Substitutions in a minibinder against a Microbacteriaceae AAA ATPase

The binder covers a mostly helical surface near the target's N-terminus, where leucine, isoleucine and alanine side chains lie among several arginines. The target is a Microbacteriaceae protein of the AAA family (ATPases associated with various cellular activities). All structures and binding effects described here are computed, not measured.

Target sequence: MDDSVRLASDLAQVARLATTGAEADLRLLLARLIRRYRSKFPDLSAELIAILETPRSAPTRTATRPTESRPPESGNESAGLAILRSWDPMEAVEDPVLSQPLRTQLQNLIAERSRAEELRARGLEPASSAIFVGPPGVGKTRAARWIANQLGMPLYSLDLTAVMSSRLGQSGANLRYALDFAKSTPSVLFLDEIDSIAKKRADPADVGELKRLVTIMLQELDEWPSSSLLLAATNHPELVDPALWRRFGAEVKFEMPSTDLVKVSIRRFLRDDLMQFENYVETLSKVLDGRSFSDIERSVESMRKALTLGAGTPGEIVAEFVAGGASAMTRAERISFAVELAERTSLSQHQIARMTAVSRDTIRKHSKISSLGEN

Starting binder, 64 residues: MAEILRRKMAKHPRFFPNVTDDDQEFYELMFTAFFKATGSHREARDYLDKFVLYYQEDKEEDNN

Predicted starting complex, target first:
């Protein structure tokens, strides 16, 4: 087709849409023209892109209702979309600290999708959904981010608390809208705190709104496309409707870190400061035993901040941390640590005794006995 | 080594399951333009979806 004939036709079409006020159709036409002329007329295409990028102006609001006359283009109208948060799949995500059984389970979930053609050749499908179960701070969100990164897919997170706090009668529409968006693109959708909308239907205090939300989720889980992955998480599995429970393609149980994983996580969270704190990892693992990964991370970060700000040597920083939580250690453990502090730091025995709750006489006795006994 | 890092860091989210690399590049360009105009990820995606539905076959014609 002759380019001058096509350009003339396109110009007439632009003029028609502009004069009829069909702004959405005009924007789509501009995208079509950009694609059509990108190689032949790169200067025209670039100018059309710049026009398309121009922020939507606030038109005269002569016939609109007051709510359509636009409060400022703040996040208020985007607030319906602000319940979705996204992460770039190109953003680096550190491998999570996981028990070997949990790591294998997550890797299998990833492998099912990476090898989907092999499964389909045998009449099988990858799991399109999974539910993560466990107490807070055990890595459910980090695992969701890691899975999305490994799959090369964007991660979208839906804040279900925000969905539930929206105006009466809009929670179902907002939920369905977010689910439809996530289905329309190859992505990982993460629904944290699923129990906030998926409560047991038998609760008479949970009237039509929650019942509607559960019905929406049941329908969507049945039909969730295998090109996308739905991940849900709950700290309270007992509150989740049994019908929803059965609809997830996999159940993944997250647990508090074992003693060995506490040590691994301390080393990981120390990062570039590991060599400076290596001698104290065993002591820290005893104080931090029984805590979540999030609690361990916060404690380690606090120590790294103290080191960076020059608050003391690593030994002094660990001693201050132990003093704040000394009840986690047995007397024998406190004595061993007190002797180590006396040997490796410039702290006075008075300071060490106060920090470890071990008398100076006891420190002296065990230092002398230890020195004599090692020969 | 640089090639592997470039692949990992340069990849953008696929907008559609079976999109070609050329189409993905164009869709990234159009999504960015729609997002700058609307300030809304959702509206930008709606525009992109409608474009693909109605206009996906309007690629550049050979003029060389």
């Amino acid at each position: 087709m002759d380019d001058s004939v096509r350009l003339a036709s396109d110009l007439a079409q632009v003029a028609r849409l502009a004069t009829t006020g069909a702004e959405a159709d005009l924007r789509l036409l501009l995208a079509r023209l950009i694609r059509r002329y990108r190689s032949k007329f790169p200067d025209l295409s670039a100018e059309l892109i710049a026009i398309l990028e121009t922020p939507r102006s606030a038109p005269t609001r002569t016939a609109t209702r007051p709510t359509e006359s636009r409060p400022p283009e703040s996040g208020n109208e985007s607030a319906g979309l602000a319940i979705l948060r996204s992460w770039d799949p190109m953003e680096a995500v550190e491998d999570p600290v996981l028990s070997q059984p949990l790591r294998t389970q997550l890797q299998n979930l990833i492998a099912e999708r990476s090898r989907a053609e092999e499964l389909r050749a045998r009449g099988l499908e990858p799991a399109s959904s999974a539910i993560f179960v466990g107490p807070p701070g055990v890595g459910k969100t980090r695992a969701a981010r890691w899975i999305a990164n490994q799959l090369g897919m964007p991660l979208y997170s839906l804040d279900l608390t925000a969905v539930m706090s929206s105006r009466l009668g809009q929670s179902g529409a907002n939920l369905r809208y977010a689910l439809d968006f996530a289905k329309s693109t190859p992505s990982v959708l993460f629904l944290d705190e699923i129990d906030s909308i998926a409560k047991k239907r038998a609760d008479p205090a949970d009237v039509g709104e929650l019942k509607r939300l559960v019905t929406i989720m049941l329908q969507e889980l049945d039909e969730w496309p295998s090109s996308s992955l739905l991940l849900a998480a709950t700290n309270h599995p007992e509150l989740v409707d049994p019908a929803l429970w059965r609809r997830f393609g996999a159940e993944v149980k997250f647990e508090m870190p074992s003693t060995d994983l506490v040590k691994v996580s301390i080393r990981r969270f120390l990062r570039d400061d590991l060599m400076q704190f290596e001698n104290y990892v065993e002591t820290l693992s005893k104080v931090l035993d029984g805590r979540s990964f999030s609690d361990i991370e916060r404690s380690v970060e606090s120590m790294r901040k103290a080191l960076t700000l020059g608050a003391g040597t690593p030994g002094e920083i660990v001693a201050e941390f132990v003093a704040g939580g000394a009840s986690a250690m047995t007397r024998a453990e406190r004595i061993s640590f007190a002797v180590e502090l006396a040997e490796r730091t410039s702290l006075s025995q008075h300071q060490i005794a106060r920090m470890t709750a071990v008398s100076r006489d006891t420190i002296r006795k065990h230092s002398k006995i230890s020195s004599l006994g090692e020969n | 080594m640089a090639e592997i890092l470039r692949r990992k860091m340069a990849k953008h989210p696929r907008f559609f399951p079976n999109v070609t690399d050329d189409d993905q590049e164009f869709y990234e360009l159009m999504f960015t333009a729609f997002f700058k105009a609307t300030g809304s990820h959702r509206e930008a995606r709606d525009y992109l979806d409608k474009f693909v539905l109605y206009y996906q076959e309007d690629k550049e014609e050979d003029n060389n």

In the starting model, the binder's second helix lays F26, M30 and F34 along a strip that includes target A31, I34 and L52. Its third helix sets Y47, K50 and F51 around target L28 and A31. Each step is compared with the current lead, the best design up to that point.

1. Is F51Y an upgrade over the starting design for predicted binding? No, it is a downgrade. Binder F51, in the third helix, rests against target A31 and R32. Tyrosine keeps the ring and adds a hydroxyl, which may be awkward to accommodate in this arrangement. The variant has no reliably modelled placement, so the cause is uncertain, and the starting design remains the current lead.

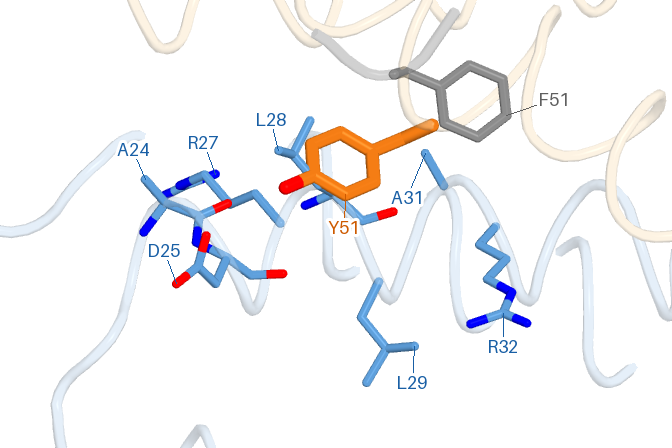
F51Y near target L28, A31 and R32, with the old side chain in gray, the new one in orange and target residues in blue. Throughout, dashed lines are the polar contacts of just the one model drawn; some don't hold up in repeat predictions, and the text doesn't count them.

2. Is the F51N variant predicted to be a poorer binder than the current lead? Yes, a poorer one. Asparagine is small and polar, and probably cannot cover target A31 and R32 as the ring does. Where this variant would sit is unclear, and it is set aside.

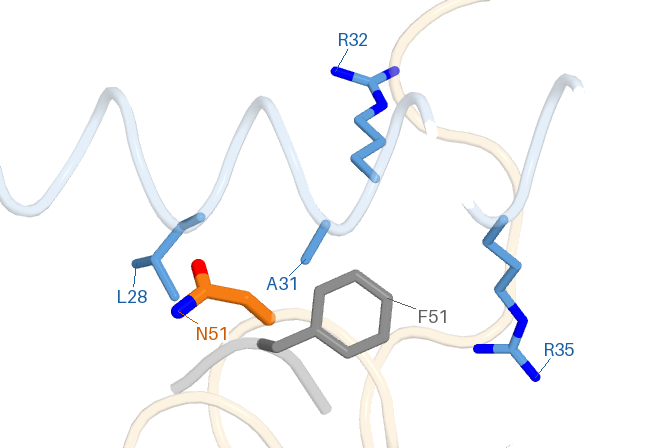
F51N beside target L28, A31, R32 and R35.

3. What happens to binding if S40Y and E60R go in together? Predicted binding decreases. Both are binder loop positions with no lasting target contact. One gains a bulky ring and the other reverses its charge, and the resulting complex cannot be modelled with confidence. The contacts do not explain the loss, and neither substitution is kept.

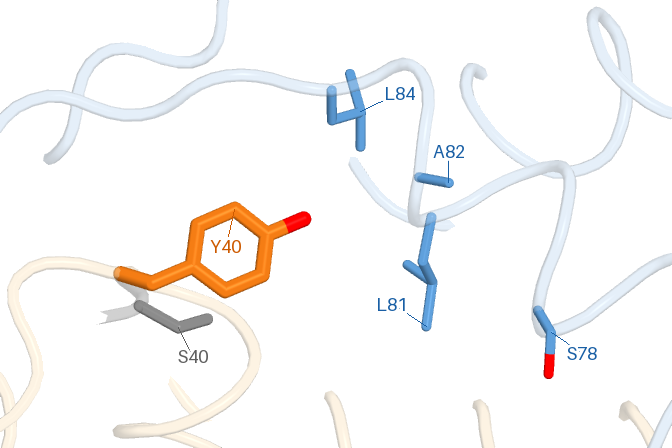
S40Y with target S78, L81, A82 and L84.

4. True or false: a variant with D23E and Y47K binds about as well as the current lead? False; it is predicted to bind worse. Binder D23, in the second helix, forms a salt bridge with target R35, while binder Y47 lies against target A24, R27 and L28. Glutamate lengthens the acid, and lysine replaces a ring with a positive charge near an arginine. Either could be responsible, and the variant has no dependable placement to inspect.

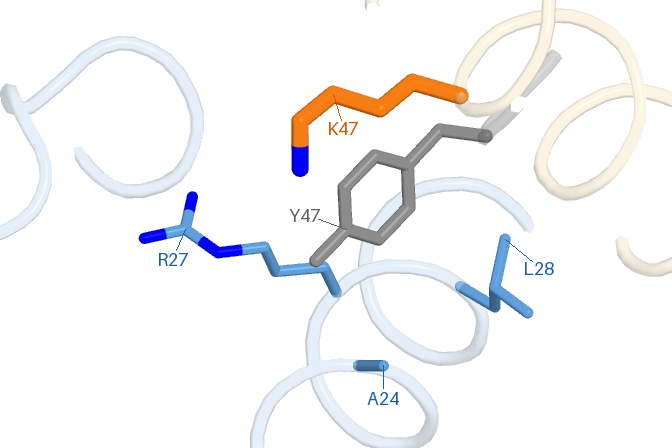
Y47K beside target A24, R27 and L28.

5. Is K36A an upgrade over the current lead? No, it is a predicted downgrade. Binder K36, in the second helix, leans on target E53 and pairs with its charge. Alanine has neither the reach nor the charge, a plausible reason for the loss, though the variant's position on the target is unresolved. K36 stays.

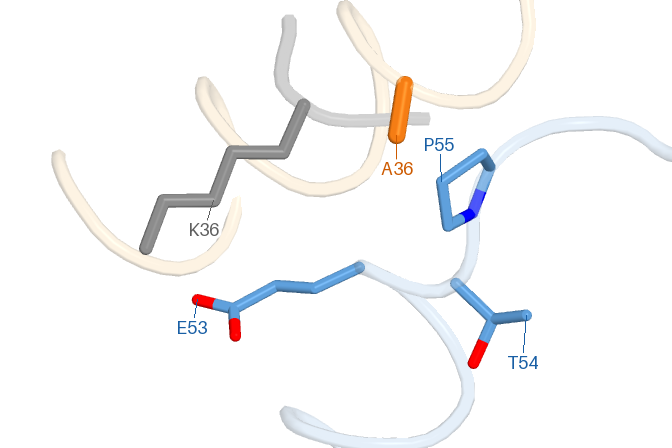
K36A near target E53, T54 and P55.

6. Is the E60A variant a poorer binder than the current lead? No, it is computed to be equivalent. Neither glutamate nor alanine at this loop position keeps a hold on the target. The binder shifts, and its K59 no longer sits near the like charge of target R35, but this brings no clear benefit and the substitution is not kept.

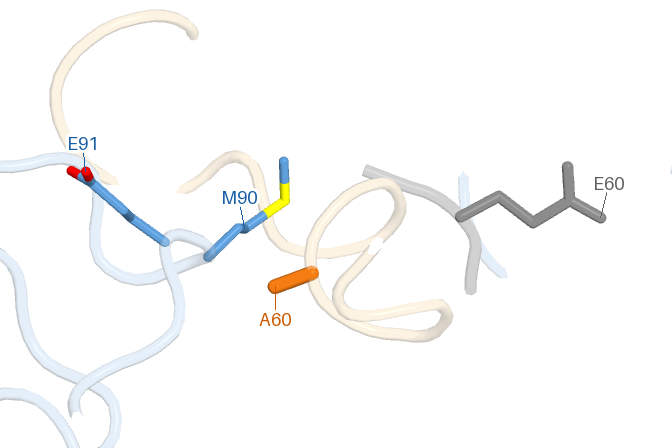
E60A with target M90 and E91.

7. What happens to binding with K11R? Predicted binding stays put. The exchange preserves a positive charge in the binder's first helix, where neither side chain steadily engages the target. Although the binder moves somewhat, the starting design is still the current lead.

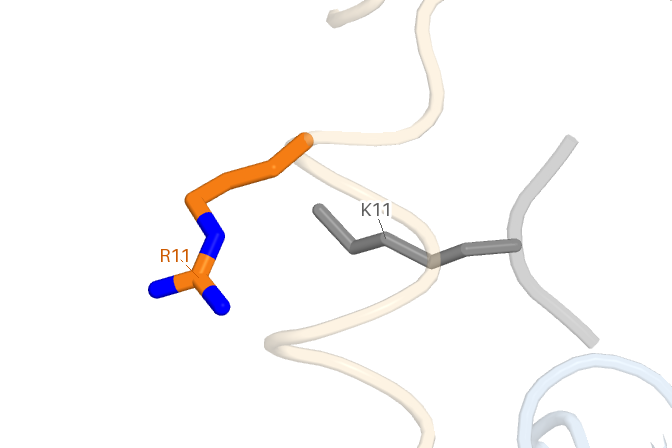
K11R, with no target residue near enough to be drawn.

8. True or false: the R45F variant and the current lead bind about equally? False; the variant is predicted to bind far better. Binder R45, in the third helix, only grazes target S184, and the phenylalanine finds no consistent partner, so direct contacts do not explain the gain. The binder does adopt a different pose. Removing a positive charge may help it settle against an arginine-rich target, but that is an inference. R45F is carried forward.

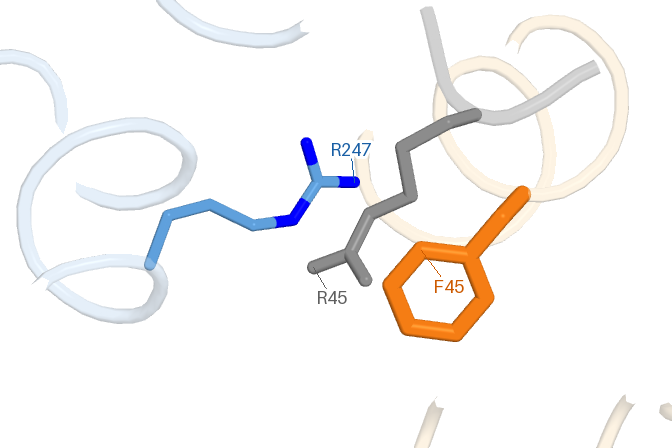
R45F with target R247.

9. Are K50M and F51Y together an upgrade over the current lead? Yes, a predicted upgrade. Where binder K50 touches target L28, methionine keeps that contact and also meets target K211, R212 and T215. An uncharged, flexible chain plausibly suits these basic neighbors better than lysine does. Binder Y51 retains the ring's contacts with target A31 and R32. As the pose shifts, binder H12 reaches target Q219 and hydrogen-bonds to target E223, while binder A37 loses its backbone hydrogen bond to target R56. F51Y alone fares worse in step 1, but in a different background, so the credit belongs to the pair. Both are carried forward.

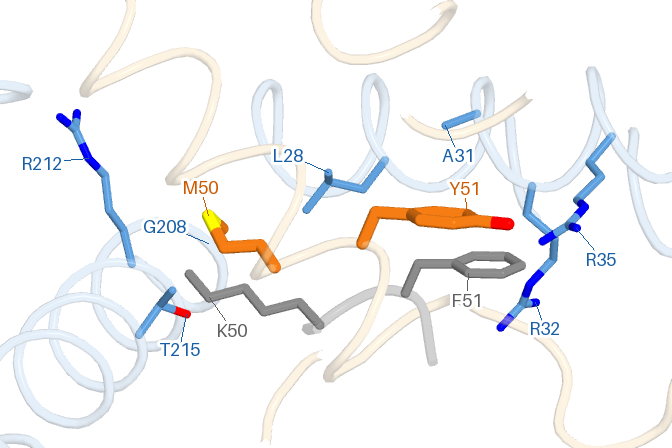
K50M and F51Y among target L28, A31, R32, R212 and T215.

10. Is a variant with F15L and F26D a poorer binder than the current lead? Yes, it is predicted to be far poorer. Binder F15, in a loop, sits against target L218 and Q219, whereas leucine merely brushes the latter. Binder F26 covers target I34 and R35; aspartate forms salt bridges with target R35 and R38 but leaves I34. Both substitutions give up hydrophobic contact, and this step cannot apportion the loss. Neither is kept.

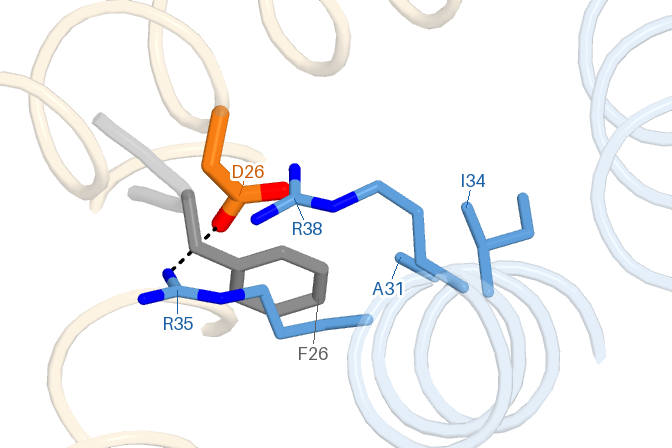
F26D beside target A31, I34, R35 and R38.

11. What happens to binding if R42M is introduced? It is expected to stay put. Binder R42, in the third helix, lies against the like-charged target R176 and forms a salt bridge with target D180. Methionine still touches R176 but sheds both the repulsion and the attraction, which may cancel out. The current lead keeps R42.

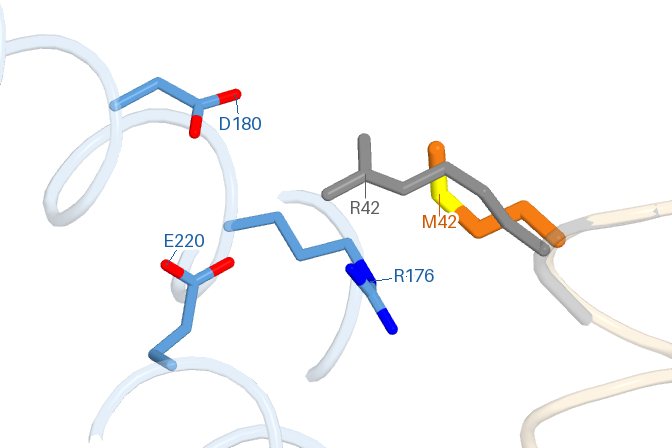
R42M near target R176, D180 and E220.

12. True or false: D23P with A37G leaves binding about equal to that of the current lead? False; predicted binding is far worse. Binder D23 pairs with target R35, and binder A37 touches target E53. Proline removes the charge and a backbone hydrogen-bond donor, while glycine removes a methyl group and loosens the backbone. Either could unsettle the second helix, where both sit, but no trustworthy complex emerges to show it. Both are dropped.

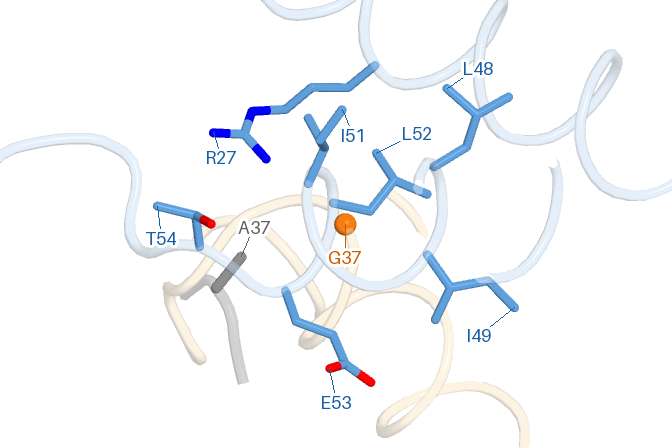
A37G with target R27, L52, E53 and T54.

13. Is E43D an upgrade for predicted binding? No, it is a sideways move. Binder E43, in the third helix, forms salt bridges with target R56 and R212 and rests against the latter. The shorter aspartate retains only the charge pairing with R212, which suggests that the extra reach adds little. E43 stays.

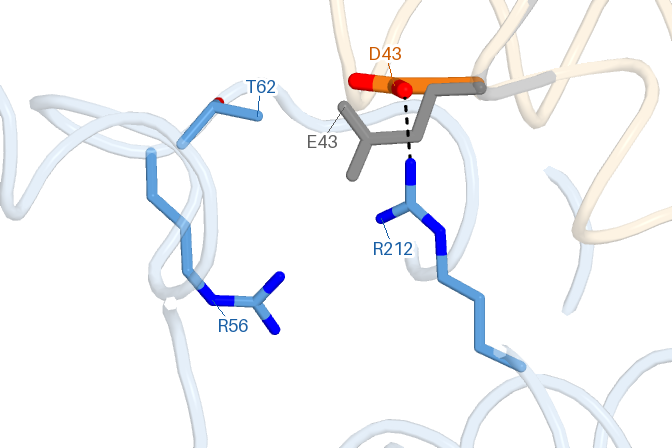
E43D near target R56, T62 and R212.

14. Is the F45L variant a poorer binder than the current lead? No, it is predicted to be a better one. In the current lead, binder F45 lies against target Q219, while leucine has no regular contact, so the position's own contacts do not account for the gain. Elsewhere, binder R14, F15 and A33 pick up target D222, T215 and E53 respectively, and some contacts lapse, including the salt bridge from binder R42 to target D180. The smaller side chain may let the surrounding interface seat better. F45L is carried forward.

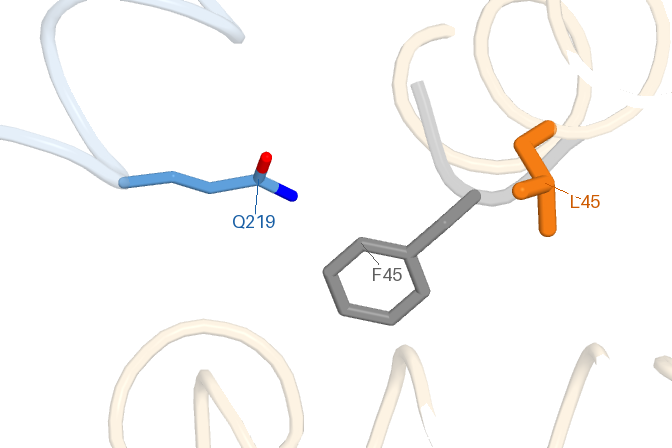
F45L with target Q219.

15. What happens to binding with A37W? Predicted binding decreases. Binder A37, late in the second helix, only skims target R27 and the stretch from L52 to R56. Tryptophan presses against target E23, R27 and R56, and its backbone hydrogen-bonds to that of R56. Meanwhile binder Y47 loses target R27, and binder Y54 loses target V214 and its hydrogen bond to target D241. The large ring seems to win local contacts at a cost elsewhere, and A37 stays.

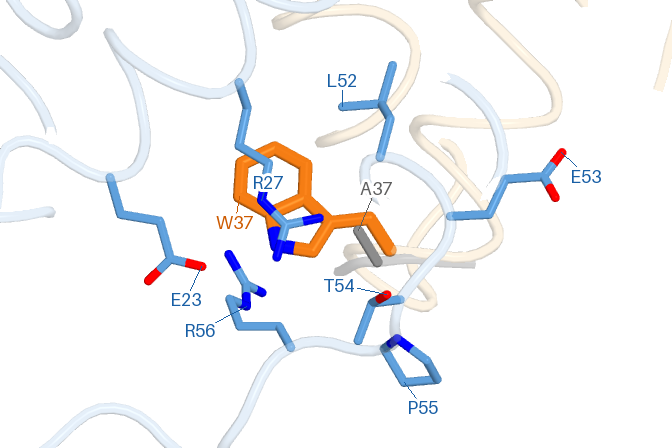
A37W among target E23, R27, L52, E53 and R56.

16. True or false: with F26D alone, the variant and the current lead bind about equally? False; the variant is predicted to bind far worse. The ring of binder F26 spans target I34, R35 and R38. Aspartate forms salt bridges with both arginines but abandons I34, and binder D22 loses its own bridge to target R38. Charge pairing apparently cannot replace a ring lying across isoleucine and the arginine stems. F26D could therefore be enough to explain step 10, and it is not kept.

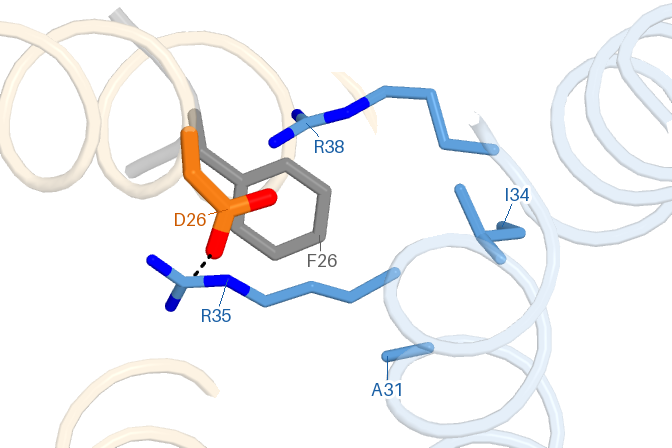
F26D with target A31, I34, R35 and R38.

17. Is D46S an upgrade over the current lead? No, it is a predicted downgrade. Binder D46, in the third helix, forms salt bridges with target R176 and R212. Serine loses these and touches target Q219 instead. The binder shifts, so that its K11 and H12 gain hydrogen bonds to target D222, its F15 leaves target T215, and its K8 nears the like charge of target R247. The acid probably helps hold the helix in place, and it stays.

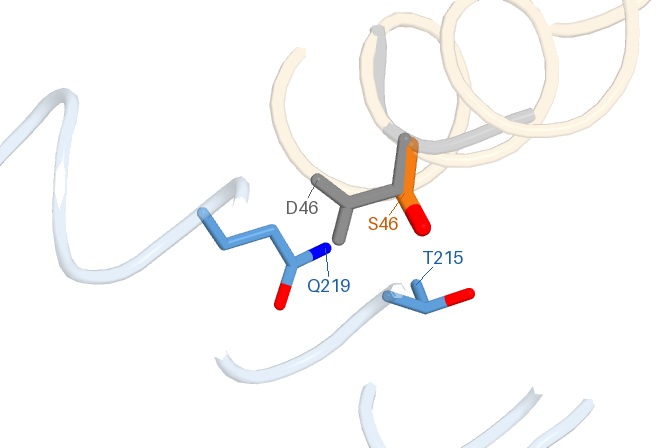
D46S near target T215 and Q219.

The best design overall is the variant from step 14. It differs from the start by R45L, K50M and F51Y and is predicted to bind far better, with a confidently modelled interface.

Final binder: MAEILRRKMAKHPRFFPNVTDDDQEFYELMFTAFFKATGSHREALDYLDMYVLYYQEDKEEDNN

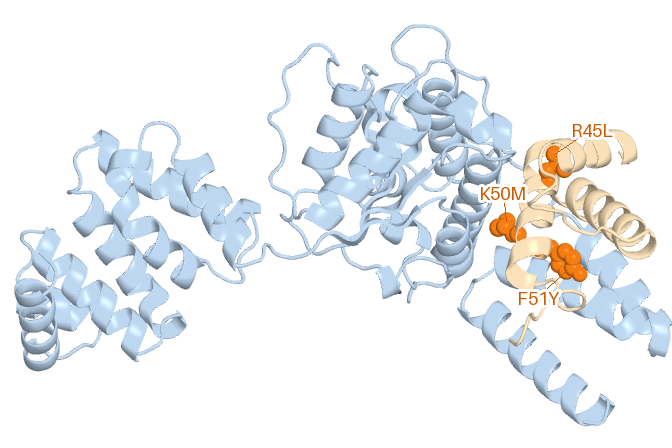
The whole final complex, with the target in pale blue, the binder in pale orange and the side chains changed by R45L, K50M and F51Y as orange spheres.

What does this target want from a binder? The predictions favor a hydrophobic center bordered by acids. On the binder's second helix, F26, M30 and F34 cover the strip formed by target A31, I34 and L52, with the clearest evidence for a ring at position 26. On the third helix, they favor aromatic residues at 47 and 51, and methionine at 50 (tested only alongside Y51), which reaches from target L28 to K211 and R212. Binder F15, L53 and Y54 extend the interface over target V214, T215 and L218.

Around that center, the predictions favor an acid at binder position 46 facing target R176 and R212, and lysine at binder position 36 facing target E53. Binder D23 pairs with target R35, though it is never changed alone. At binder position 45, leucine is favored over phenylalanine and phenylalanine over arginine, apparently for indirect reasons. The single substitutions at binder positions 11, 42, 43 and 60 make little predicted difference. The predictions argue against trading the ring at 26 for an acid, placing asparagine at 51, crowding 37 with tryptophan, removing the charges at 36 or 46, and putting proline and glycine together into the second helix.